# A minibinder against a Candidatus Dojkabacteria phosphodiesterase

The surface this binder covers is mostly one helical stretch of the target, a phosphodiesterase from Candidatus Dojkabacteria. Nonpolar and polar side chains line the helix, and a cluster of charged residues lies beside it. All structures and binding effects described here come from computation, and none has been measured.

Target sequence, possibly a single domain of the enzyme: MKTLVIADLHLRNAFDQRLFDFLKNLISDAQQVIINGDLIEGDLAYWQDIFSGKWSKLWELFSKKKSIYILGNHDSDIEIDELKKLNIFSEIGTSYNFIHQDMKVHVEHGHRFTNESPLRSLPRSLLKPVAYVNRIKDSILDQIWPYKGKNKIDYKQLKNAEIETNPEADIFILSHTHQPYADEDEKIYNTGSIRFGFASWITIEDGKVKIHKAKY

Starting binder, 93 residues: MKYDSFVFTFKDKARGYRAMLLATRVKEEAGRAVFEADPIGRSRRRKSETITLPADASAGDLLRKLRELYGDDVKAWVKSEDGEFYKVTPDDQ

Backbone model:
Amino acid sequence: MKTLVIADLHLRNAFDQRLFDFLKNLISDAQQVIINGDLIEGDLAYWQDIFSGKWSKLWELFSKKKSIYILGNHDSDIEIDELKKLNIFSEIGTSYNFIHQDMKVHVEHGHRFTNESPLRSLPRSLLKPVAYVNRIKDSILDQIWPYKGKNKIDYKQLKNAEIETNPEADIFILSHTHQPYADEDEKIYNTGSIRFGFASWITIEDGKVKIHKAKY
Amino acid sequence: MKYDSFVFTFKDKARGYRAMLLATRVKEEAGRAVFEADPIGRSRRRKSETITLPADASAGDLLRKLRELYGDDVKAWVKSEDGEFYKVTPDDQ
């Protein structure tokens, strides 16, 4: 069984054909798909509009797979019971645990280890203009330094916090920082993000966790 | 190529940092396009600036004009039809 783990797509209302074609290829090859948070850019769009809007072909792809949607900090206002009525995802939650060939895998977005921006307390009408400018800035920075994501991350400290709350897990998969990361010895990984023409993602197949990068 | 917005960066020697501005087309008249360039990121103390170009100016023309105005170390990105920003080179049409 091949599991695909993707995160931090930050989708807006506008459909992106290049992104969709890229995602279609990844999703079609997997049996289980885990969306590890920040699927939508909630600072720029209402989740209701995105899920009822122009991305219907993507929702169709997810619905044909065992798809798990883990909520991130930009998905936090989603009403889970209402989203479930759309029958897109097999499961929706704040983390996901599964067993792959006797290895217990723990997946969560990882935003609980970071402080929230005070800007997120603003009304959406005030937040949107700031979020739009920040997205443009992020696009430029990602073109200058692809896959850099957040600044220095102490993965030893992060893994210790994960073990404290998930002591039975063998493998930890995180997201949120937009920095693809793999430590095969400590079994801690980060999906990175898929946006602005730069993609990183994780596959779990044949007892192996692999991180991938591509331009699209 | 036609564009309604662009981002550019340059060394602001007077302020000692690299500025980043987002420019948006605010009007077009008599064959000229007028852009209002607003600071973003660390440039928050700069005021908005007006940049005027021929309405049919290429992305390469844009980069040359920006370098005339802000110095040779200017880098620029234009917004494409897909809504994303792509880096400009001197040869761009």

The binder initially lays V7, M20, L22, I40, W77 and F85 over a patch formed by target V133, I136, K137, I140 and I144. Binder K79 hydrogen-bonds to target Y132, while binder D82, E84 and Y86 reach the target's arginines. Each candidate is made from, and compared with, the baseline, meaning the best design so far.

## 1. W77→S

With W77→S, the binder is predicted to bind more weakly. W77, on the fifth strand, rests against target I140 and I144, whereas the serine candidate has no reliable placement on the target. Serine is probably too small and polar to replace the indole's cover over these isoleucines. W77 stays.

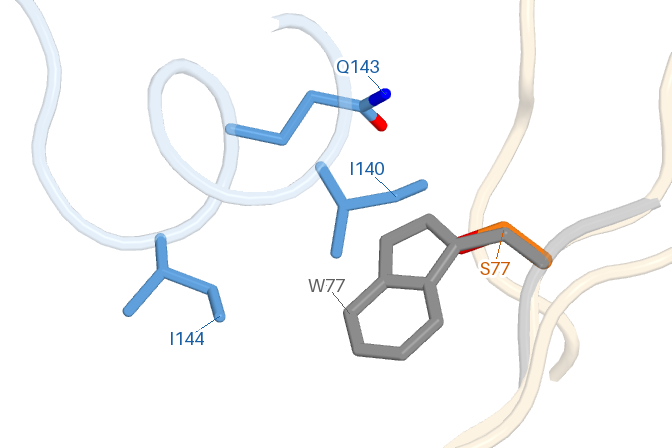
W77→S laid onto the earlier pose by target I140, Q143 and I144, with the old side chain gray, the new one orange and target residues blue. Each close-up shows one of several predicted models, with close polar atoms joined by dashes; the text follows the consensus of the predictions, so the two can differ.

## 2. E84→K and Y86→Q

Combining E84→K and Y86→Q gives a poorer predicted binder. On the sixth strand, E84 forms salt bridges with target R12 and R135 and contacts F196, though it also lies near the like-charged D16. Y86 hydrogen-bonds to target R18. The candidate's position is uncertain. A lysine facing arginines is a plausible cause, but the swaps cannot be judged separately, and neither is kept.

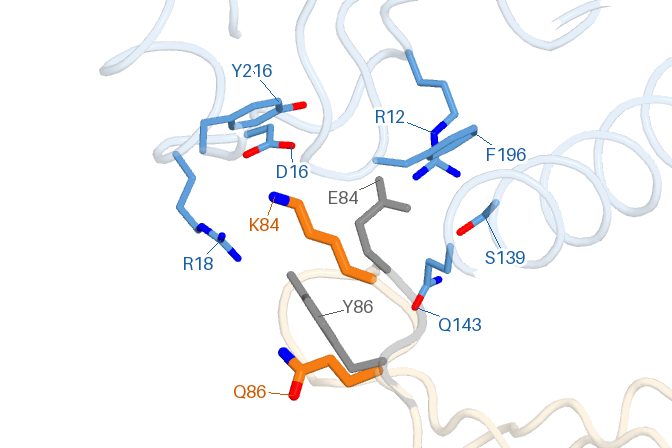
E84→K and Y86→Q laid onto the earlier pose, near target R12, D16, R18 and F196.

## 3. K79→Q

The K79→Q candidate is predicted to bind more tightly. Both side chains hydrogen-bond from the fifth strand to target Y132, and binder M20 actually loses its contact with target K137, so the contacts do not explain the gain. A neutral amide may suit this arginine-rich neighborhood better than a positive charge does. This becomes the baseline.

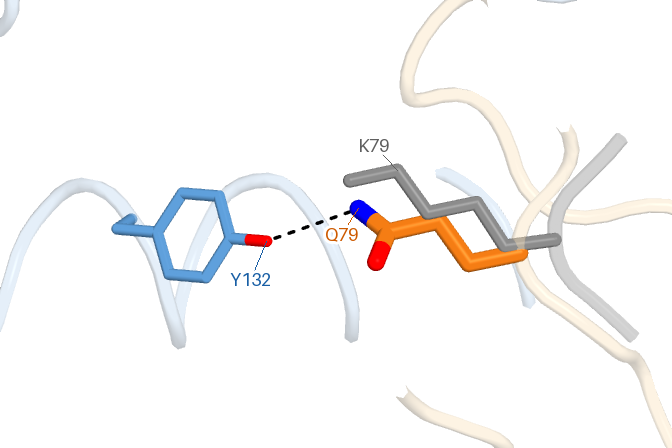
K79→Q beside target Y132.

## 4. K87→A

K87→A leaves predicted binding about the same. Lysine and alanine alike only graze target Q143 from the sixth strand, suggesting that the long charged side chain adds little. The baseline keeps K87.

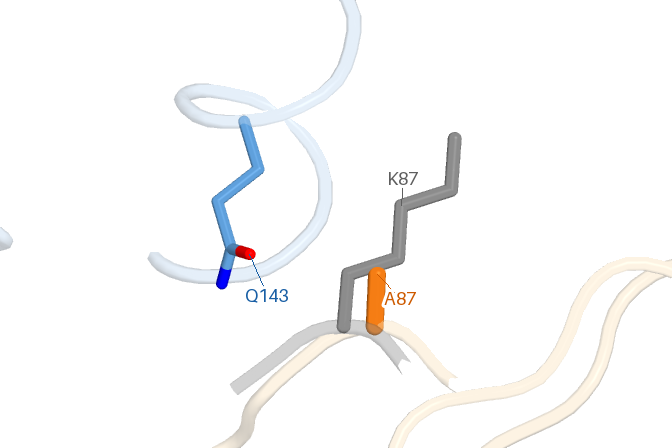
K87→A beside target Q143.

## 5. S5→Q and G41→Y

Together, S5→Q and G41→Y make a better predicted binder. S5, on the first strand, has no lasting target contact, but the longer glutamine hydrogen-bonds to target Y132. In a binder loop, G41 only brushes target K137, whereas tyrosine lies against both K137 and L141. An aromatic ring is well suited to covering leucine and the nonpolar stem of lysine. Either swap, or both, could supply the gain, and both enter the baseline.

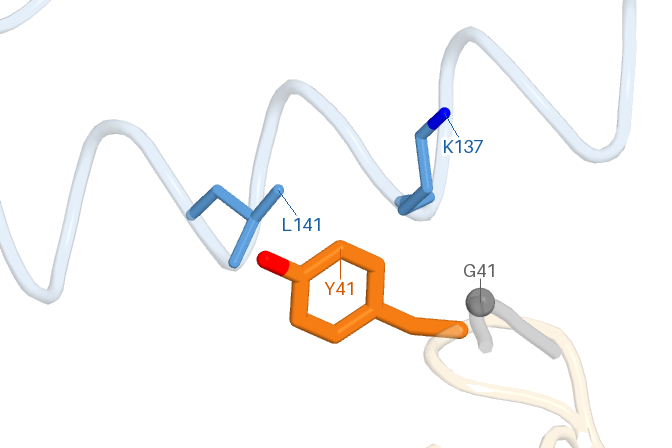
G41→Y with target K137 and L141.

## 6. Q79→V

Q79→V is predicted to bind much more weakly. The hydrogen bond from position 79 to target Y132 disappears, and the binder adopts a different pose in which valine meets target I144. The new nonpolar contact thus belongs to a rearranged interface. Valine's lack of reach and of a polar tip may leave the original arrangement unsupported. Q79 stays.

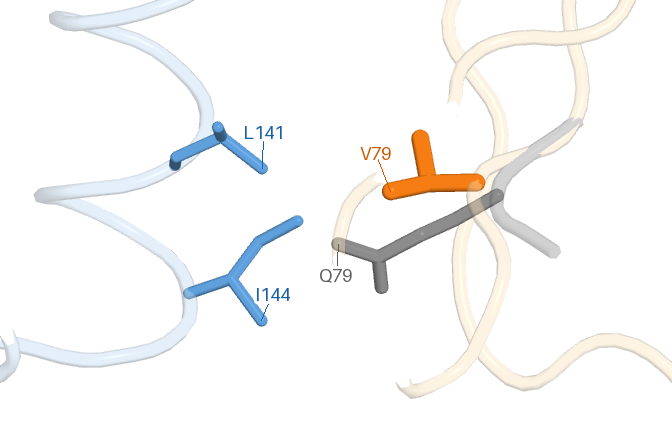
Q79→V near target L141 and I144, with the old binder laid onto the new pose.

## 7. Q79→F

Swapping Q79→F produces a much poorer predicted binder. Glutamine's bond to target Y132 gives way to a model with no dependable pose. Phenylalanine is large, yet like valine it cannot make that hydrogen bond, so added nonpolar surface seems to be no substitute. The swap is dropped.

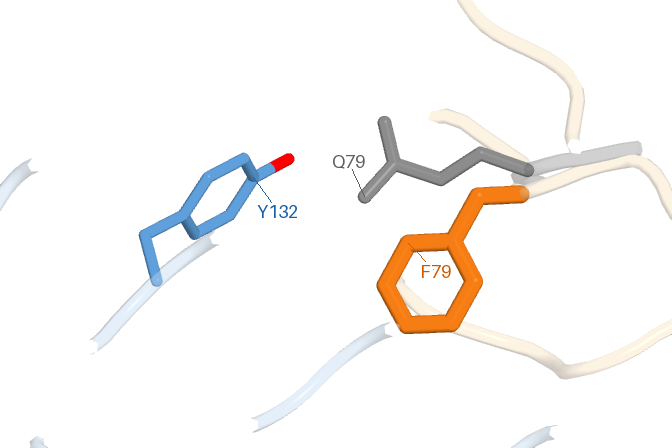
Q79→F laid onto the earlier pose beside target Y132.

## 8. Q79→Y and G83→F

The candidate carrying Q79→Y and G83→F is predicted to bind far more weakly. In the baseline, Q79 bonds to target Y132, and G83, on the sixth strand, skims target R12. The candidate cannot be placed with confidence. Tyrosine has a hydroxyl, but its rigid ring may position it badly, and phenylalanine may crowd the space that glycine leaves open. The loss cannot be assigned to either swap, and the baseline stands.

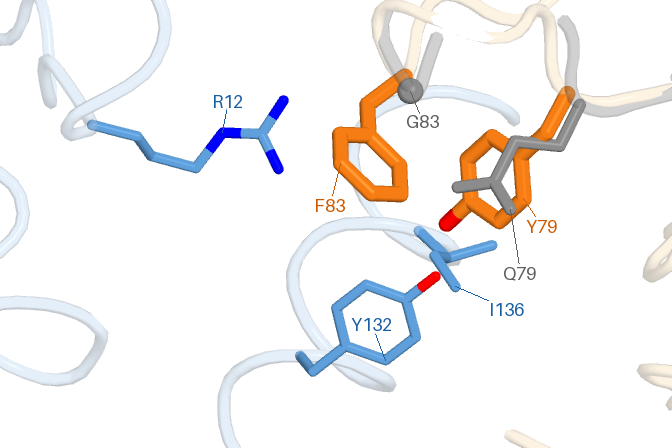
Q79→Y and G83→F laid onto the earlier pose among target R12, Y132 and I136.

## 9. E84→V

On its own, E84→V makes a far poorer predicted binder. Valine cannot form glutamate's salt bridges to target R12 and R135, and no trustworthy pose emerges. It also removes the like-charge pairing with target D16, so attraction to the arginines appears to outweigh that repulsion. E84 stays.

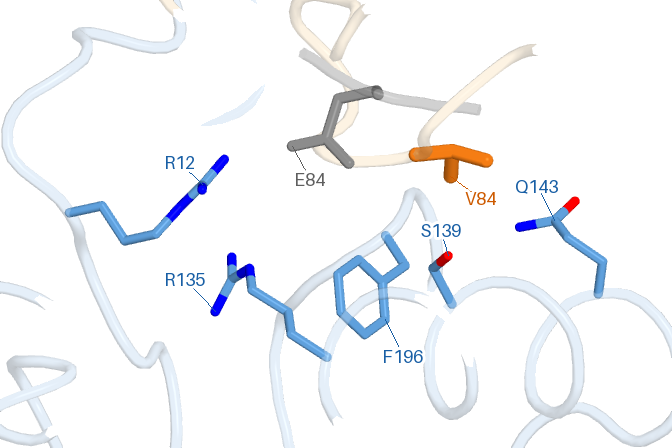
E84→V among target R12, R135, S139, Q143 and F196.

## 10. S80→T and E84→V

Pairing S80→T with E84→V again yields a candidate predicted to bind much more weakly. S80, on the fifth strand, makes no persistent target contact, while E84 pairs with target R12 and R135. The new pose is uncertain. Valine alone already causes a large loss, and threonine brings no evident rescue. Neither swap is kept.

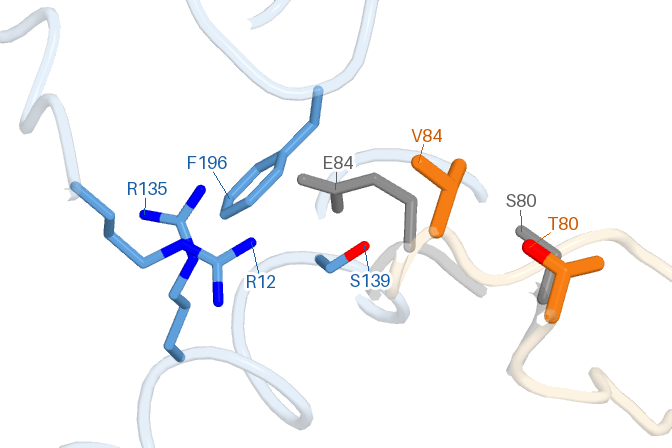
E84→V and S80→T laid onto the earlier pose, with target R12, R135, S139 and F196.

## 11. D38→T

With D38→T, the design is predicted to bind more tightly. Neither residue at this third-strand position holds a contact with the target, so direct contacts offer no explanation. Threonine generally favors strands more than aspartate does and might steady the approach to the loop carrying binder I40 and Y41. T38 joins the baseline.

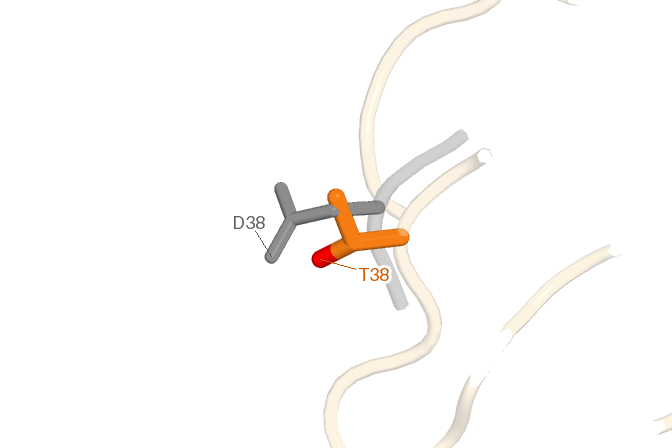
D38→T, with no target residue close enough to draw.

## 12. S80→T

S80→T alone is predicted to bind about as tightly as the baseline. Neither serine nor threonine engages the target consistently, which fits the view that valine drives the loss in candidate 10. S80 stays.

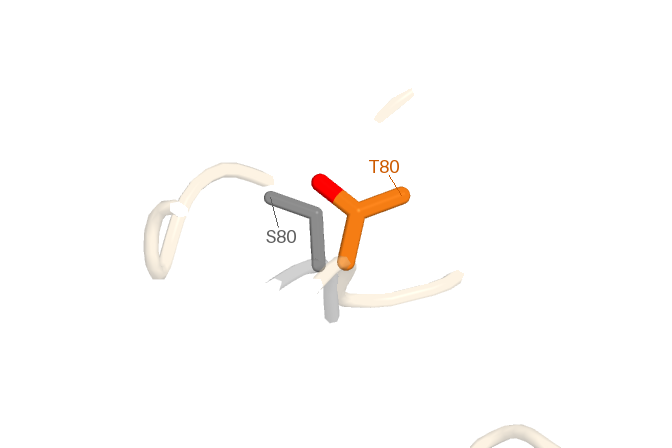
S80→T, with no target residue near enough to show.

## 13. K65→R

K65→R makes no appreciable difference to predicted binding. The swap preserves a positive charge on the binder's helix, where neither side chain has a lasting target contact. It is not carried forward.

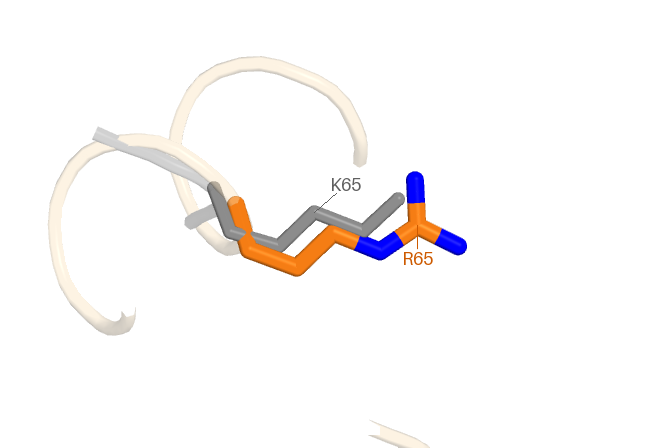
K65→R, with no target residue within drawing range.

## 14. F85→M and Y86→F

F85→M with Y86→F gives a much poorer predicted binder. On the sixth strand, F85 covers target I136 and I140, and its backbone hydrogen-bonds to Q143. Methionine retains only the I140 contact. Y86 by now just brushes target R18 and Q143, and phenylalanine makes no regular contact. Binder E84 also loses its salt bridge to target R12.

A flexible methionine may seat this strand less firmly than a ring does, although the missing tyrosine hydroxyl could also matter. Both swaps are dropped.

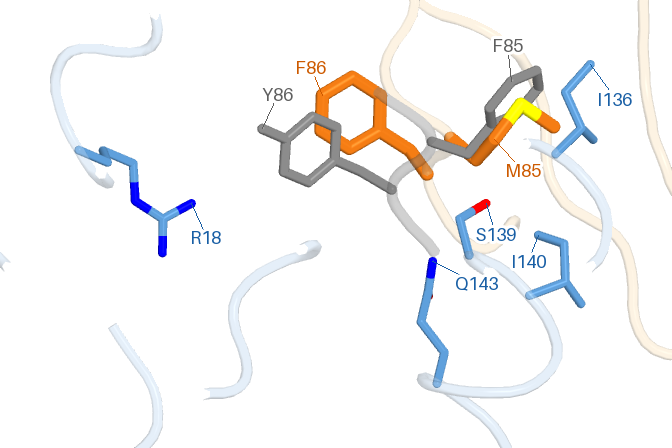
F85→M and Y86→F with target R18, I136, S139, I140 and Q143.

## 15. K65→R and S80→T

Made together, K65→R and S80→T leave predicted binding essentially unchanged. Neither the helix position nor the strand position keeps a target contact, before or after. This agrees with their separate results, and the baseline stands.

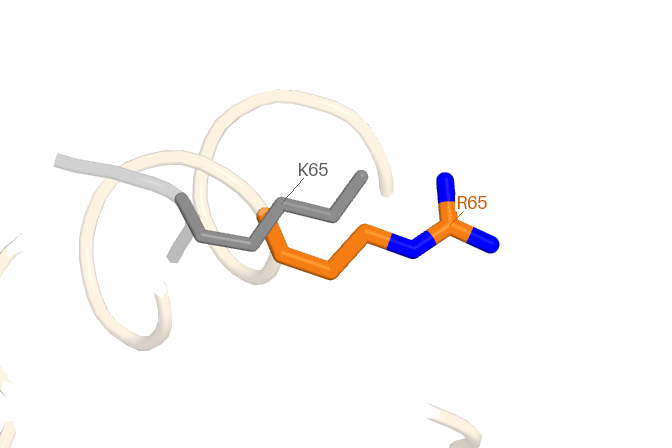
K65→R, with no target residue close enough to appear.

## 16. Y17→R

The Y17→R candidate is a comparable predicted binder to the baseline. Exchanging an aromatic ring for a positive charge is a substantial chemical change, but neither side chain at this second-strand position stays in touch with the target. Y17 is retained.

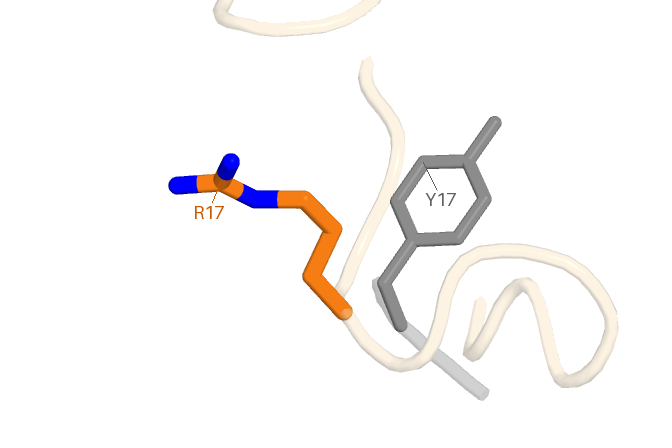
Y17→R, with no target residue near enough to draw.

## 17. E84→P

E84→P is predicted to bind more weakly. Proline keeps no stable target contact, so the salt bridges to R12 and R135 vanish, and binder Q79 also loses its hydrogen bond to target Y132. Proline may additionally disturb the strand, though the loss is smaller than with valine, for reasons the contacts do not show. Every replacement tried here removes the negative charge, making that the likely common cause. E84 stays.

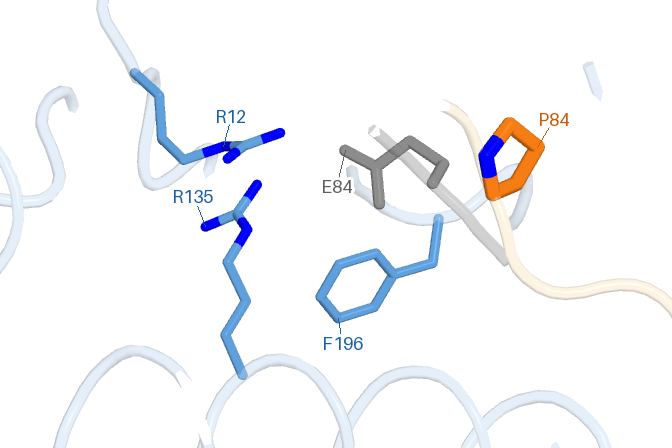
E84→P with target R12, R135 and F196.

## The final design

Candidate 11 is the best overall, carrying S5→Q, D38→T, G41→Y and K79→Q. It is predicted to bind far more tightly than the starting design, and its interface is modelled with confidence.

Final sequence: MKYDQFVFTFKDKARGYRAMLLATRVKEEAGRAVFEATPIYRSRRRKSETITLPADASAGDLLRKLRELYGDDVKAWVQSEDGEFYKVTPDDQ

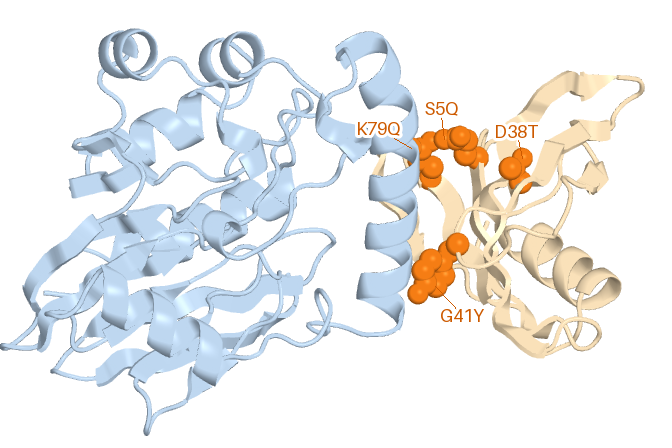
The whole final complex, with the target pale blue, the binder pale orange and side chains that differ from the start as orange spheres.

## What this target wants

The predictions favor broad nonpolar cover over the target helix. Binder W77 lies on target I140 and I144 and, in the final design, hydrogen-bonds to Q143. Binder F85 covers I136 and I140, with a backbone bond to Q143. Binder V7, M20, L22 and I40 fill out the patch, though they are never varied, and Y41 extends it over target K137 and L141.

Around that patch, the predictions favor glutamate at binder position 84, facing target R12 and R135, and a neutral, flexible hydrogen-bonding side chain, glutamine, at position 79, facing Y132. Binder Q5 also reaches Y132, but its benefit is known only in combination with Y41. Threonine is preferred to aspartate at position 38, apparently indirectly, while the swaps tried at 17, 65, 80 and 87 matter little.

The predictions argue against shrinking W77 to serine, removing the charge at 84, putting valine or phenylalanine at 79, and the paired swaps tried at 79 and 83 or at 85 and 86.